Researcher: The target is an AraC-type DNA-binding protein from Caulobacter: MAQIELTAGPGANVMALIPAAPSQWEGLLPWQARRVRDYIDGDLAGRLSIRGAAAHAKLSPGYFSRRFRQSFGLTFSRFVARRRIEHAQAMMTKTSSSLCQIALACGFTDQAHFTRTFGDVTGSTPSKWRRMAALGHQVEVMGSC

The starting minibinder is: SNVDIDKLLEPVSSPQARRTMKVFYNELRRAPPGEREEAKEDVRAAAEIMIELKGLSDSDARALRSAVRKIVA

The two are predicted to dock like this:
């Protein structure tokens, strides 16, 4: 029996549900995810919003927010942040642009905002990461990423 | 298709990722023949979001890449 019998009603205990039971799908369908991806990638440095993403998936913002988390385990805002950091990492390894230039090119308001977000996503500062990536490129066959 | 999706996703440790990819595979299987190439591209794009999430281990990302290649082949 893979059921959710618990339900927190007003005044009821918040019982331990069986939340890992995948009894039905409430995430995004592939075509919705594709349109959201295209929306994000079409202007990664620009003004991205949950309302805009939801419109592309043909959902209300509330339904979109829940379905996005169900599919991907992150909020829309966290996913956009991770995509921007990945784009920044590519720029760090492929170009000689300064961290300030990279931050602005990836849609961050300033380098301080970029540095905080980079740390939240990668666990490292941008400058340290850039140096380690250069070294990791030389030693990647040794099993460490 | 004769792909055993459960076996193909076995190396993926994230239950959420496995469940989501099963849905993507099932949607691809349900696509009419005239819509199959578009359905493959939808699955590729959706799976790319899964692969690019930093919440997955490197091992899970590699397993997903392998699975996606077979699912859309």
């Amino acid at each position: 029996m893979a059921q959710i019998e618990l339900t927190a009603g007003p005044g009821a205990n918040v019982m331990a549900l069986i939340p890992a039971a995948p009894s039905q799908w409430e995430g995004l369908l592939p075509w919705q995810a594709r349109r959201v991806r295209d929306y994000i990638d079409g202007d990664l440095a620009g003004r991205l919003s949950i309302r805009g993403a939801a419109a592309h998936a043909k959902l209300s913002p509330g339904y979109f927010s829940r379905r996005f988390r169900q599919s991907f385990g992150l909020t829309f805002s966290r996913f956009v942040a991770r995509r921007r950091i990945e784009h920044a990492q590519a720029m760090m390894t492929k170009t000689s642009s300064s961290l300030c230039q990279i931050a602005l090119a990836c849609g961050f308001t300033d380098q301080a905002h970029f540095t905080r977000t980079f740390g939240d996503v990668t666990g490292s500062t941008p400058s340290k990461w850039r140096r380690m990536a250069a070294l990791g490129h030389q030693v990647e066959v040794m099993g460490s990423c | 298709s004769n792909v055993d999706i459960d076996k193909l996703l076995e190396p993926v440790s994230s239950p959420q990722a496995r469940r989501t990819m099963k849905v993507f595979y099932n949607e691809l299987r349900r696509a009419p023949p005239g819509e199959r190439e578009e359905a493959k591209e939808d699955v590729r794009a959706a799976a790319e979001i899964m692969i690019e999430l930093k919440g997955l281990s490197d091992s899970d990302a590699r397993a997903l890449r392998s699975a996606v290649r077979k699912i859309v082949a």

Modeller: All structures here are predicted, and every effect on binding is a computed judgement of the interface, not a measurement.

Researcher: What does T20->I/A46->V do to the binder?

Modeller: Predicted binding is sharply reduced, with no reliable placement on the target. Binder T20, in helix 2, rests on target W25 and hydrogen-bonds to the S71 backbone, while A46, in helix 3, grazes target P30, A33 and F72. Isoleucine lacks threonine's hydroxyl and valine needs more room than alanine, so either could be responsible.

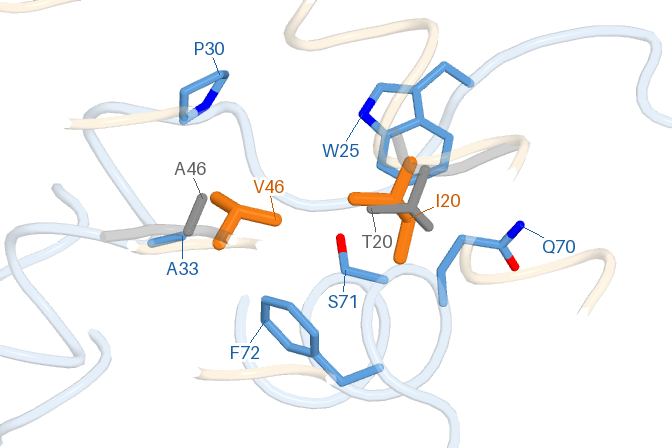
T20->I/A46->V on the parent's pose near target W25, P30 and S71, with old side chains gray, new ones orange and target residues blue. Each close-up shows one of several predicted models, with close polar atoms joined by dashes; the text goes by what most predictions agree on, which may be fewer bonds.

Researcher: And E38->Q/L53->F/K54->R?

Modeller: This candidate badly underperforms in silico, and its pose is uncertain. In the parent, E38 only brushes target R34, L53 sits against target F72, L74 and F79, and loop residue K54 meets target R82. Phenylalanine might crowd that hydrophobic patch in this arrangement, but the edits cannot be separated.

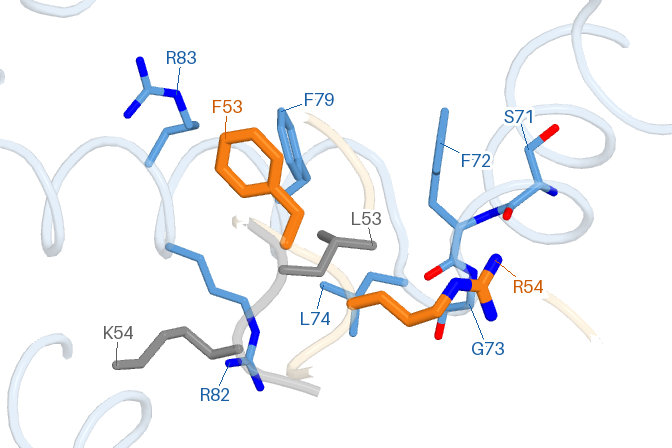
L53->F/K54->R on the parent's pose, near target F72, L74, F79 and R82.

Researcher: What about A17->P/A45->Y?

Modeller: The modelled interaction gets stronger, and this becomes the parent. Binder A45 touched target R34, whereas Y45 lies against R37, plausibly because an aromatic face suits arginine's flat guanidinium group. Position 17 has no steady target contact before or after, though proline could influence helix 2, so neither edit takes sole credit.

The pose also shifts. Binder Q16 trades hydrogen bonds to the target's R69 and Q70 backbone for one to S71. Binder E38 settles against target R34, the L53 backbone hydrogen-bonds to target R82, and binder E27 leaves target L29.

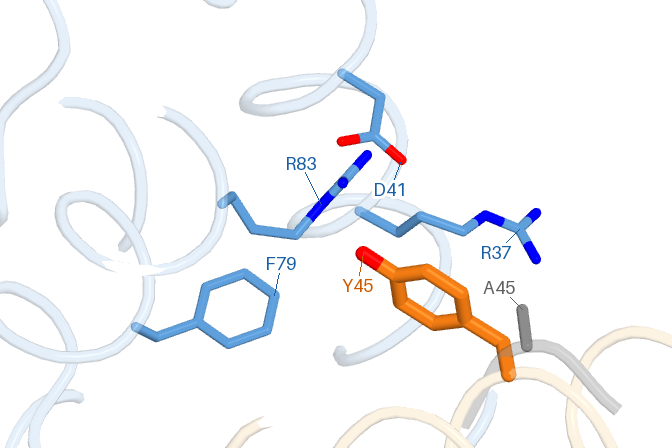
A45->Y with the old binder laid onto the new pose, near target R37, D41 and F79.

Researcher: How does V23->A/E35->L/D42->A fare?

Modeller: It is computed to be very unfavorable, with no dependable docking. Binder V23 covers target W25 and P30, D42 forms salt bridges with target R34 and R37, and E35 makes no lasting contact. The alanines remove both hydrophobic bulk and charge pairing, and either loss could matter.

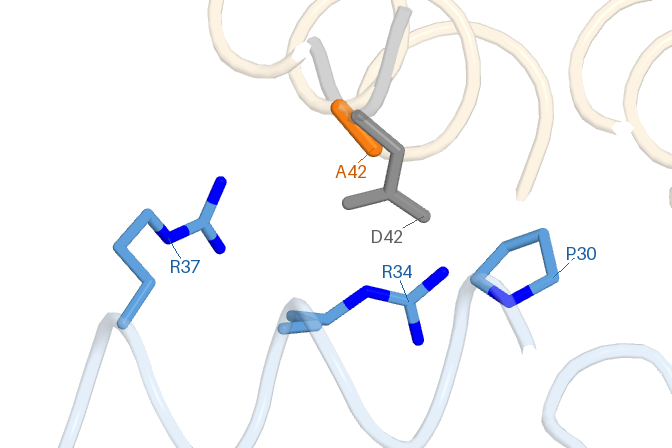
D42->A on the parent's pose, near target P30, R34 and R37.

Researcher: What happens with K54->R alone?

Modeller: Predicted binding is improved, and R54 is carried forward. Lysine and arginine both lie against G73 in a target loop, and both are positive. The gain belongs to this edit, but the contacts do not explain it.

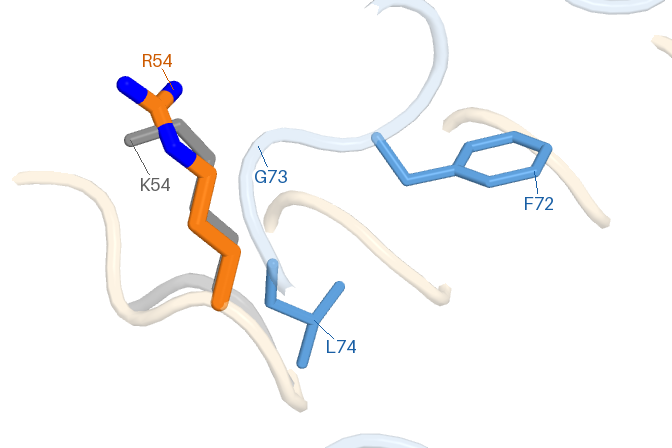
K54->R beside target F72, G73 and L74.

Researcher: And D42->S/L53->E?

Modeller: The modelled interaction gets much weaker, and the binder has no settled position. Serine gives up the salt bridges to target R34 and R37. Binder L53 now nestles among target F79, R82, R83 and E86, where glutamate might pair with the arginines but would also put charge against a ring and near another acid.

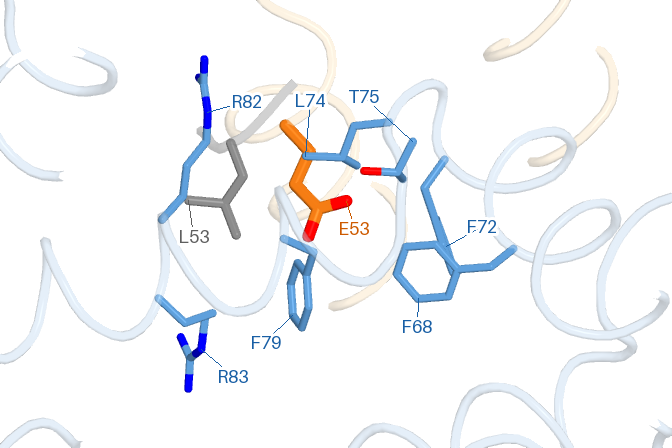
L53->E on the parent's pose, near target F79, R82 and R83.

Researcher: What comes of Q16->Y/L53->K?

Modeller: It heavily underperforms in silico, leaving the pose unresolved. Binder Q16 hydrogen-bonds to the target's S71 backbone and touches F72, a fit that a rigid tyrosine may not reproduce. Lysine at 53 would bring positive charge toward target R82 and R83. Either could do the damage.

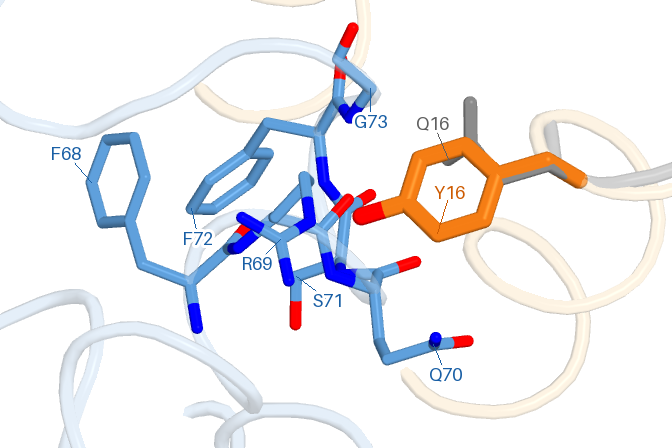
Q16->Y on the parent's pose, near target S71, F72 and G73.

Researcher: What does D42->A do by itself?

Modeller: Predicted binding is greatly reduced, and no trustworthy complex emerges. This isolates the aspartate, whose salt bridges to target R34 and R37 appear to anchor helix 3. Its loss could be enough to explain the earlier candidates that replaced it.

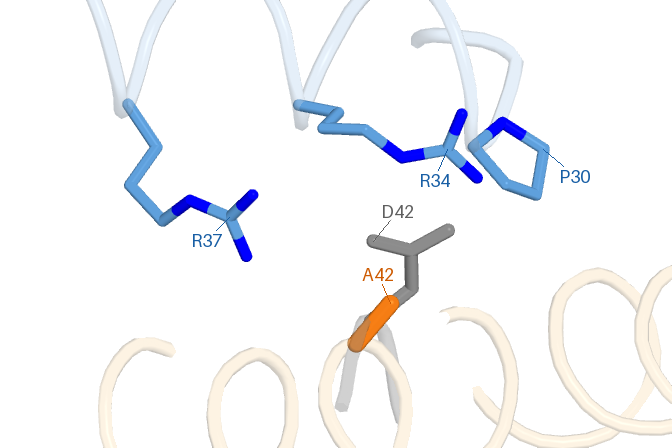
D42->A on the parent's pose, beside target R34 and R37.

Researcher: How about Y45->H/I49->W?

Modeller: Predicted binding is essentially unchanged, so the parent stays. Histidine keeps a ring against target R37. Binder I49 touches target F72 and F79, and tryptophan additionally reaches R37, I40 and F68. The wider contact brings no net gain, although opposing effects of the two edits could be cancelling.

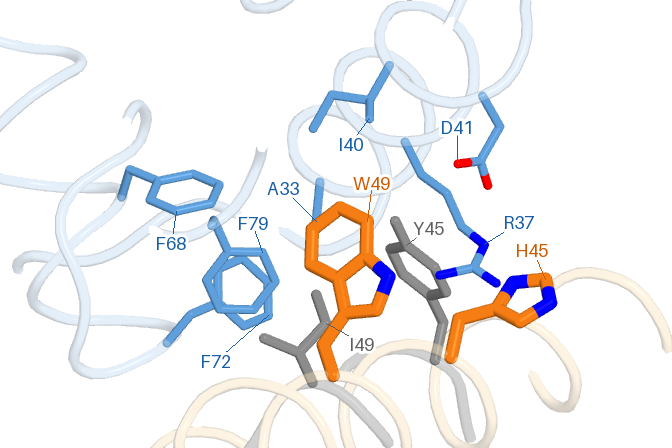
Y45->H/I49->W among target R37, I40, F68, F72 and F79.

Researcher: And V23->W/F24->S/Y45->N?

Modeller: That combination is computed to be strongly unfavorable, without a credible pose. Tryptophan may be too large for valine's place against target W25 and P30. Serine removes the binder ring covering target P30 and A33, and asparagine removes the one beside target R37. Their separate costs are unknown.

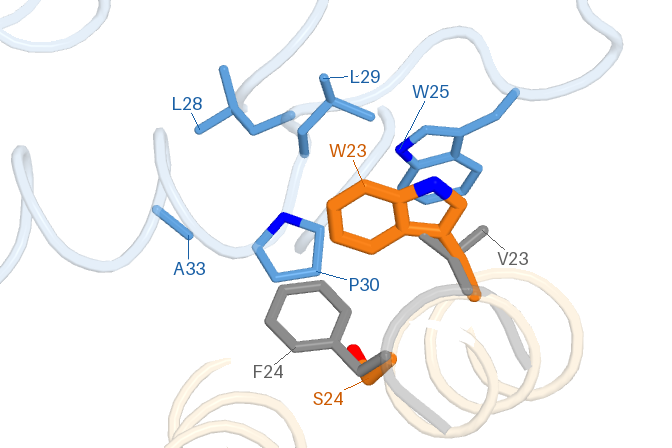
V23->W/F24->S on the parent's pose, near target W25, P30 and A33.

Researcher: What about V23->S/Y45->Q?

Modeller: The modelled interaction gets far weaker, and the placement becomes unreliable. Serine offers target W25 and P30 little hydrophobic surface, while glutamine lacks an aromatic face for target R37. A ring at 45 may matter, given that histidine was tolerated, but the edit at 23 clouds that inference.

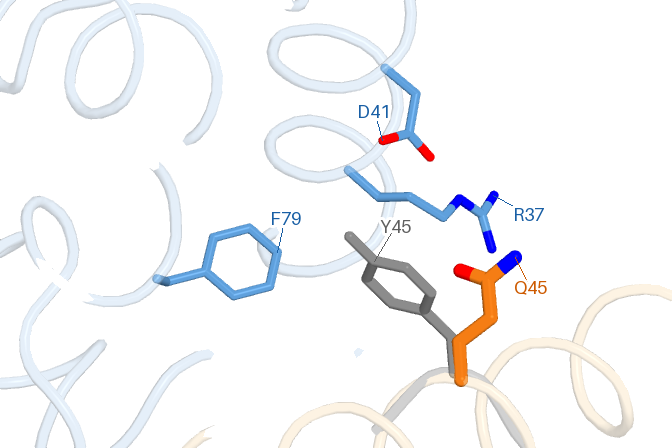
Y45->Q on the parent's pose, near target R37, D41 and F79.

Researcher: How does Q16->M/F24->L/E38->F compare?

Modeller: It underperforms in silico by a wide margin, with no convincing docking. Methionine lacks glutamine's amide for bonding to the target's S71 backbone, leucine offers less cover for target P30 and A33, and phenylalanine removes binder E38's salt bridge to target R34. This candidate cannot say which matters most.

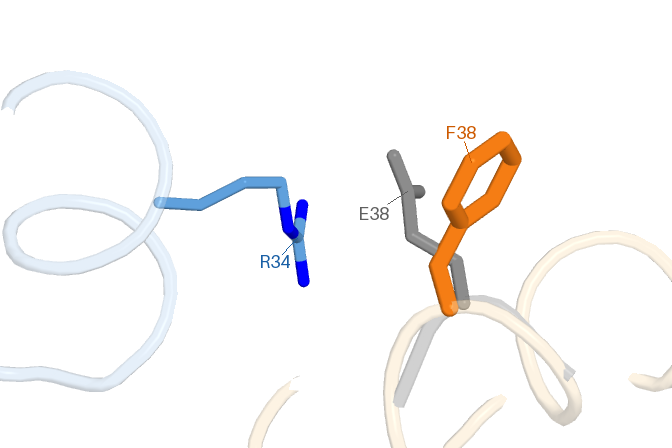
E38->F on the parent's pose, beside target R34.

Researcher: And V23->L/I49->F?

Modeller: Predicted binding is severely reduced, and the pose is undetermined. Both edits stay hydrophobic but change shape, at 23 against target W25 and P30, and at 49 against target F72 and F79. Since tryptophan was accommodated at 49 alongside H45, bulk there is an unlikely explanation on its own.

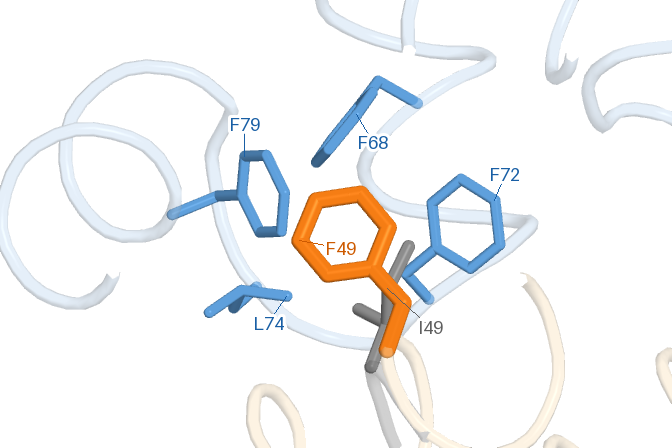
I49->F on the parent's pose, near target F68, F72 and F79.

Researcher: What is the effect of D42->N/I49->V?

Modeller: The pair is computed to be highly unfavorable, leaving no clear binding position. Asparagine keeps roughly aspartate's shape but lacks the charge for target R34 and R37, consistent with the alanine result. Valine also trims the contact with target F72 and F79, which may contribute.

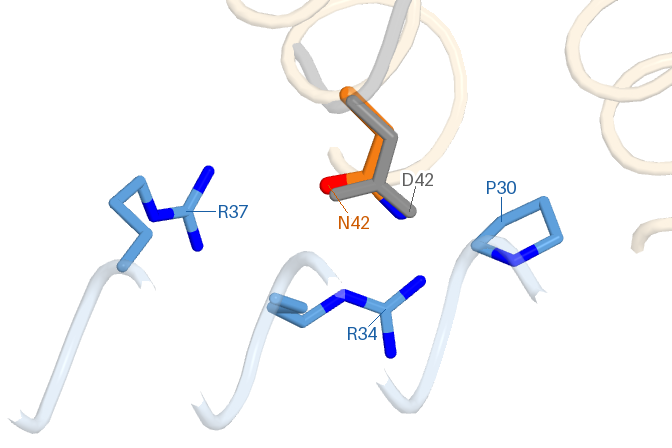
D42->N on the parent's pose, near target P30, R34 and R37.

Researcher: What about I5->V/E38->Q/L53->F?

Modeller: This candidate outperforms in silico and becomes the parent. Position 5, in helix 1, has no steady target contact either way. Binder Q38 still lies against target R34, without the salt bridge. Binder F53 keeps leucine's contacts with target F79, R82, R83 and E86 and the backbone hydrogen bond to R82. Its ring may fill that site better, though no edit is isolated.

Q38, F53 and R54 together fared very poorly on the starting design. The shifted pose that came with P17 and Y45 may be what accommodates them, although V5 also differs.

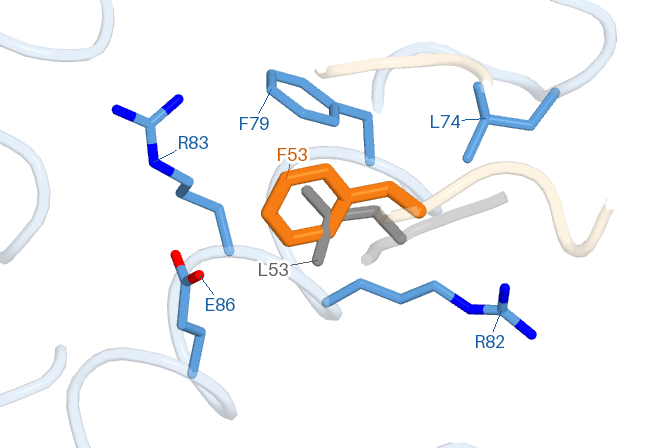
L53->F among target F79, R82, R83 and E86.

Researcher: And D42->E/F53->K?

Modeller: The modelled interaction gets much weaker, with no well-defined pose. Binder D42 now touches target P30 and pairs with R34, and glutamate keeps the charge but adds length. Lysine replaces a ring with a positive charge near target R82 and R83. Both candidates with K53 fare poorly, so glutamate's own effect remains open.

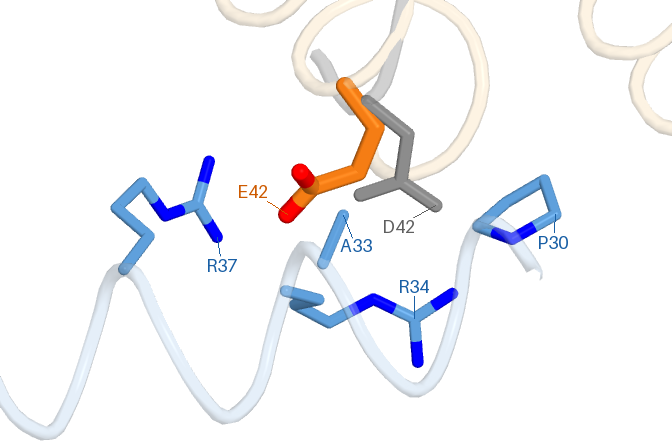
D42->E on the parent's pose, near target P30, R34 and R37.

Researcher: How does F24->I/R30->E/F53->H fare?

Modeller: Predicted binding is drastically reduced, and the binder cannot be placed with confidence. Isoleucine removes the ring over target P30 and A33. Reversing the charge of binder R30 turns its salt bridge with target E5 into a likely repulsion, and histidine is smaller and more polar against target F79. Any of these could contribute.

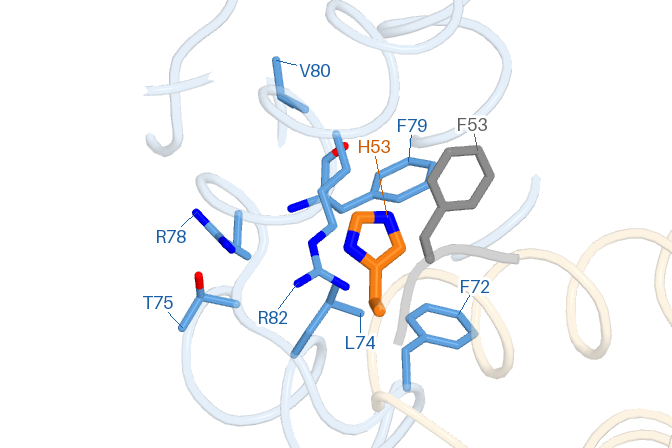
F53->H on the parent's pose, near target L74, F79 and R82.

Researcher: What does F24->L do alone?

Modeller: It is computed to be very unfavorable, again without a reliable pose. Hydrophobicity alone seems insufficient over target P30 and A33, probably because a flat aromatic face fits against proline better than a branched chain does. That fits every candidate that replaced binder F24.

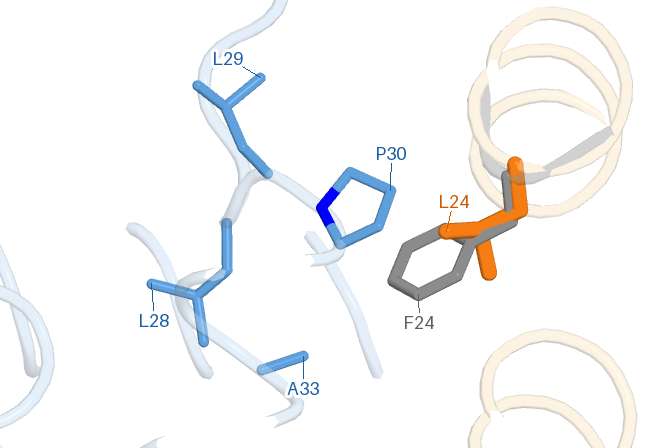
F24->L on the parent's pose, near target L29, P30 and A33.

Researcher: Which design is best overall?

Modeller: The one carrying I5->V/A17->P/E38->Q/A45->Y/L53->F/K54->R. It far outperforms the start in silico and has a confidently predicted interface: SNVDVDKLLEPVSSPQPRRTMKVFYNELRRAPPGEREQAKEDVRYAAEIMIEFRGLSDSDARALRSAVRKIVA

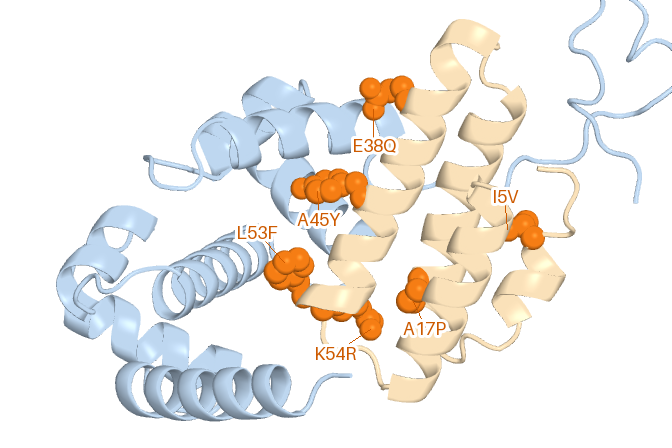
The whole final complex, with the target pale blue, the binder pale orange and side chains that differ from the start as orange spheres.

Researcher: What does this target want from a binder?

Modeller: The predictions most clearly favor an aromatic F24 over target P30 and A33, an acidic D42 facing target R34, and arginine over lysine at 54 beside target G73. Each is supported by a single edit.

With evidence only from combined edits, they favor a ring at binder 45 against target R37, a hydrophobic residue at 49 against target F72 and F79, and phenylalanine at 53 among target F79, R82, R83 and E86, provided the pose suits it. On helix 2, they favor keeping the polar Q16 and T20 for the target's S71 backbone, the compact V23 for target W25, and the positive R30 for target E5.

The edits to avoid are those that remove the ring at 24 or the charge at 42 and, less certainly, those that put a charge at 53 or resize 23. Extra contact alone does not guarantee stronger predicted binding, and edits that fare poorly in one pose may suit another.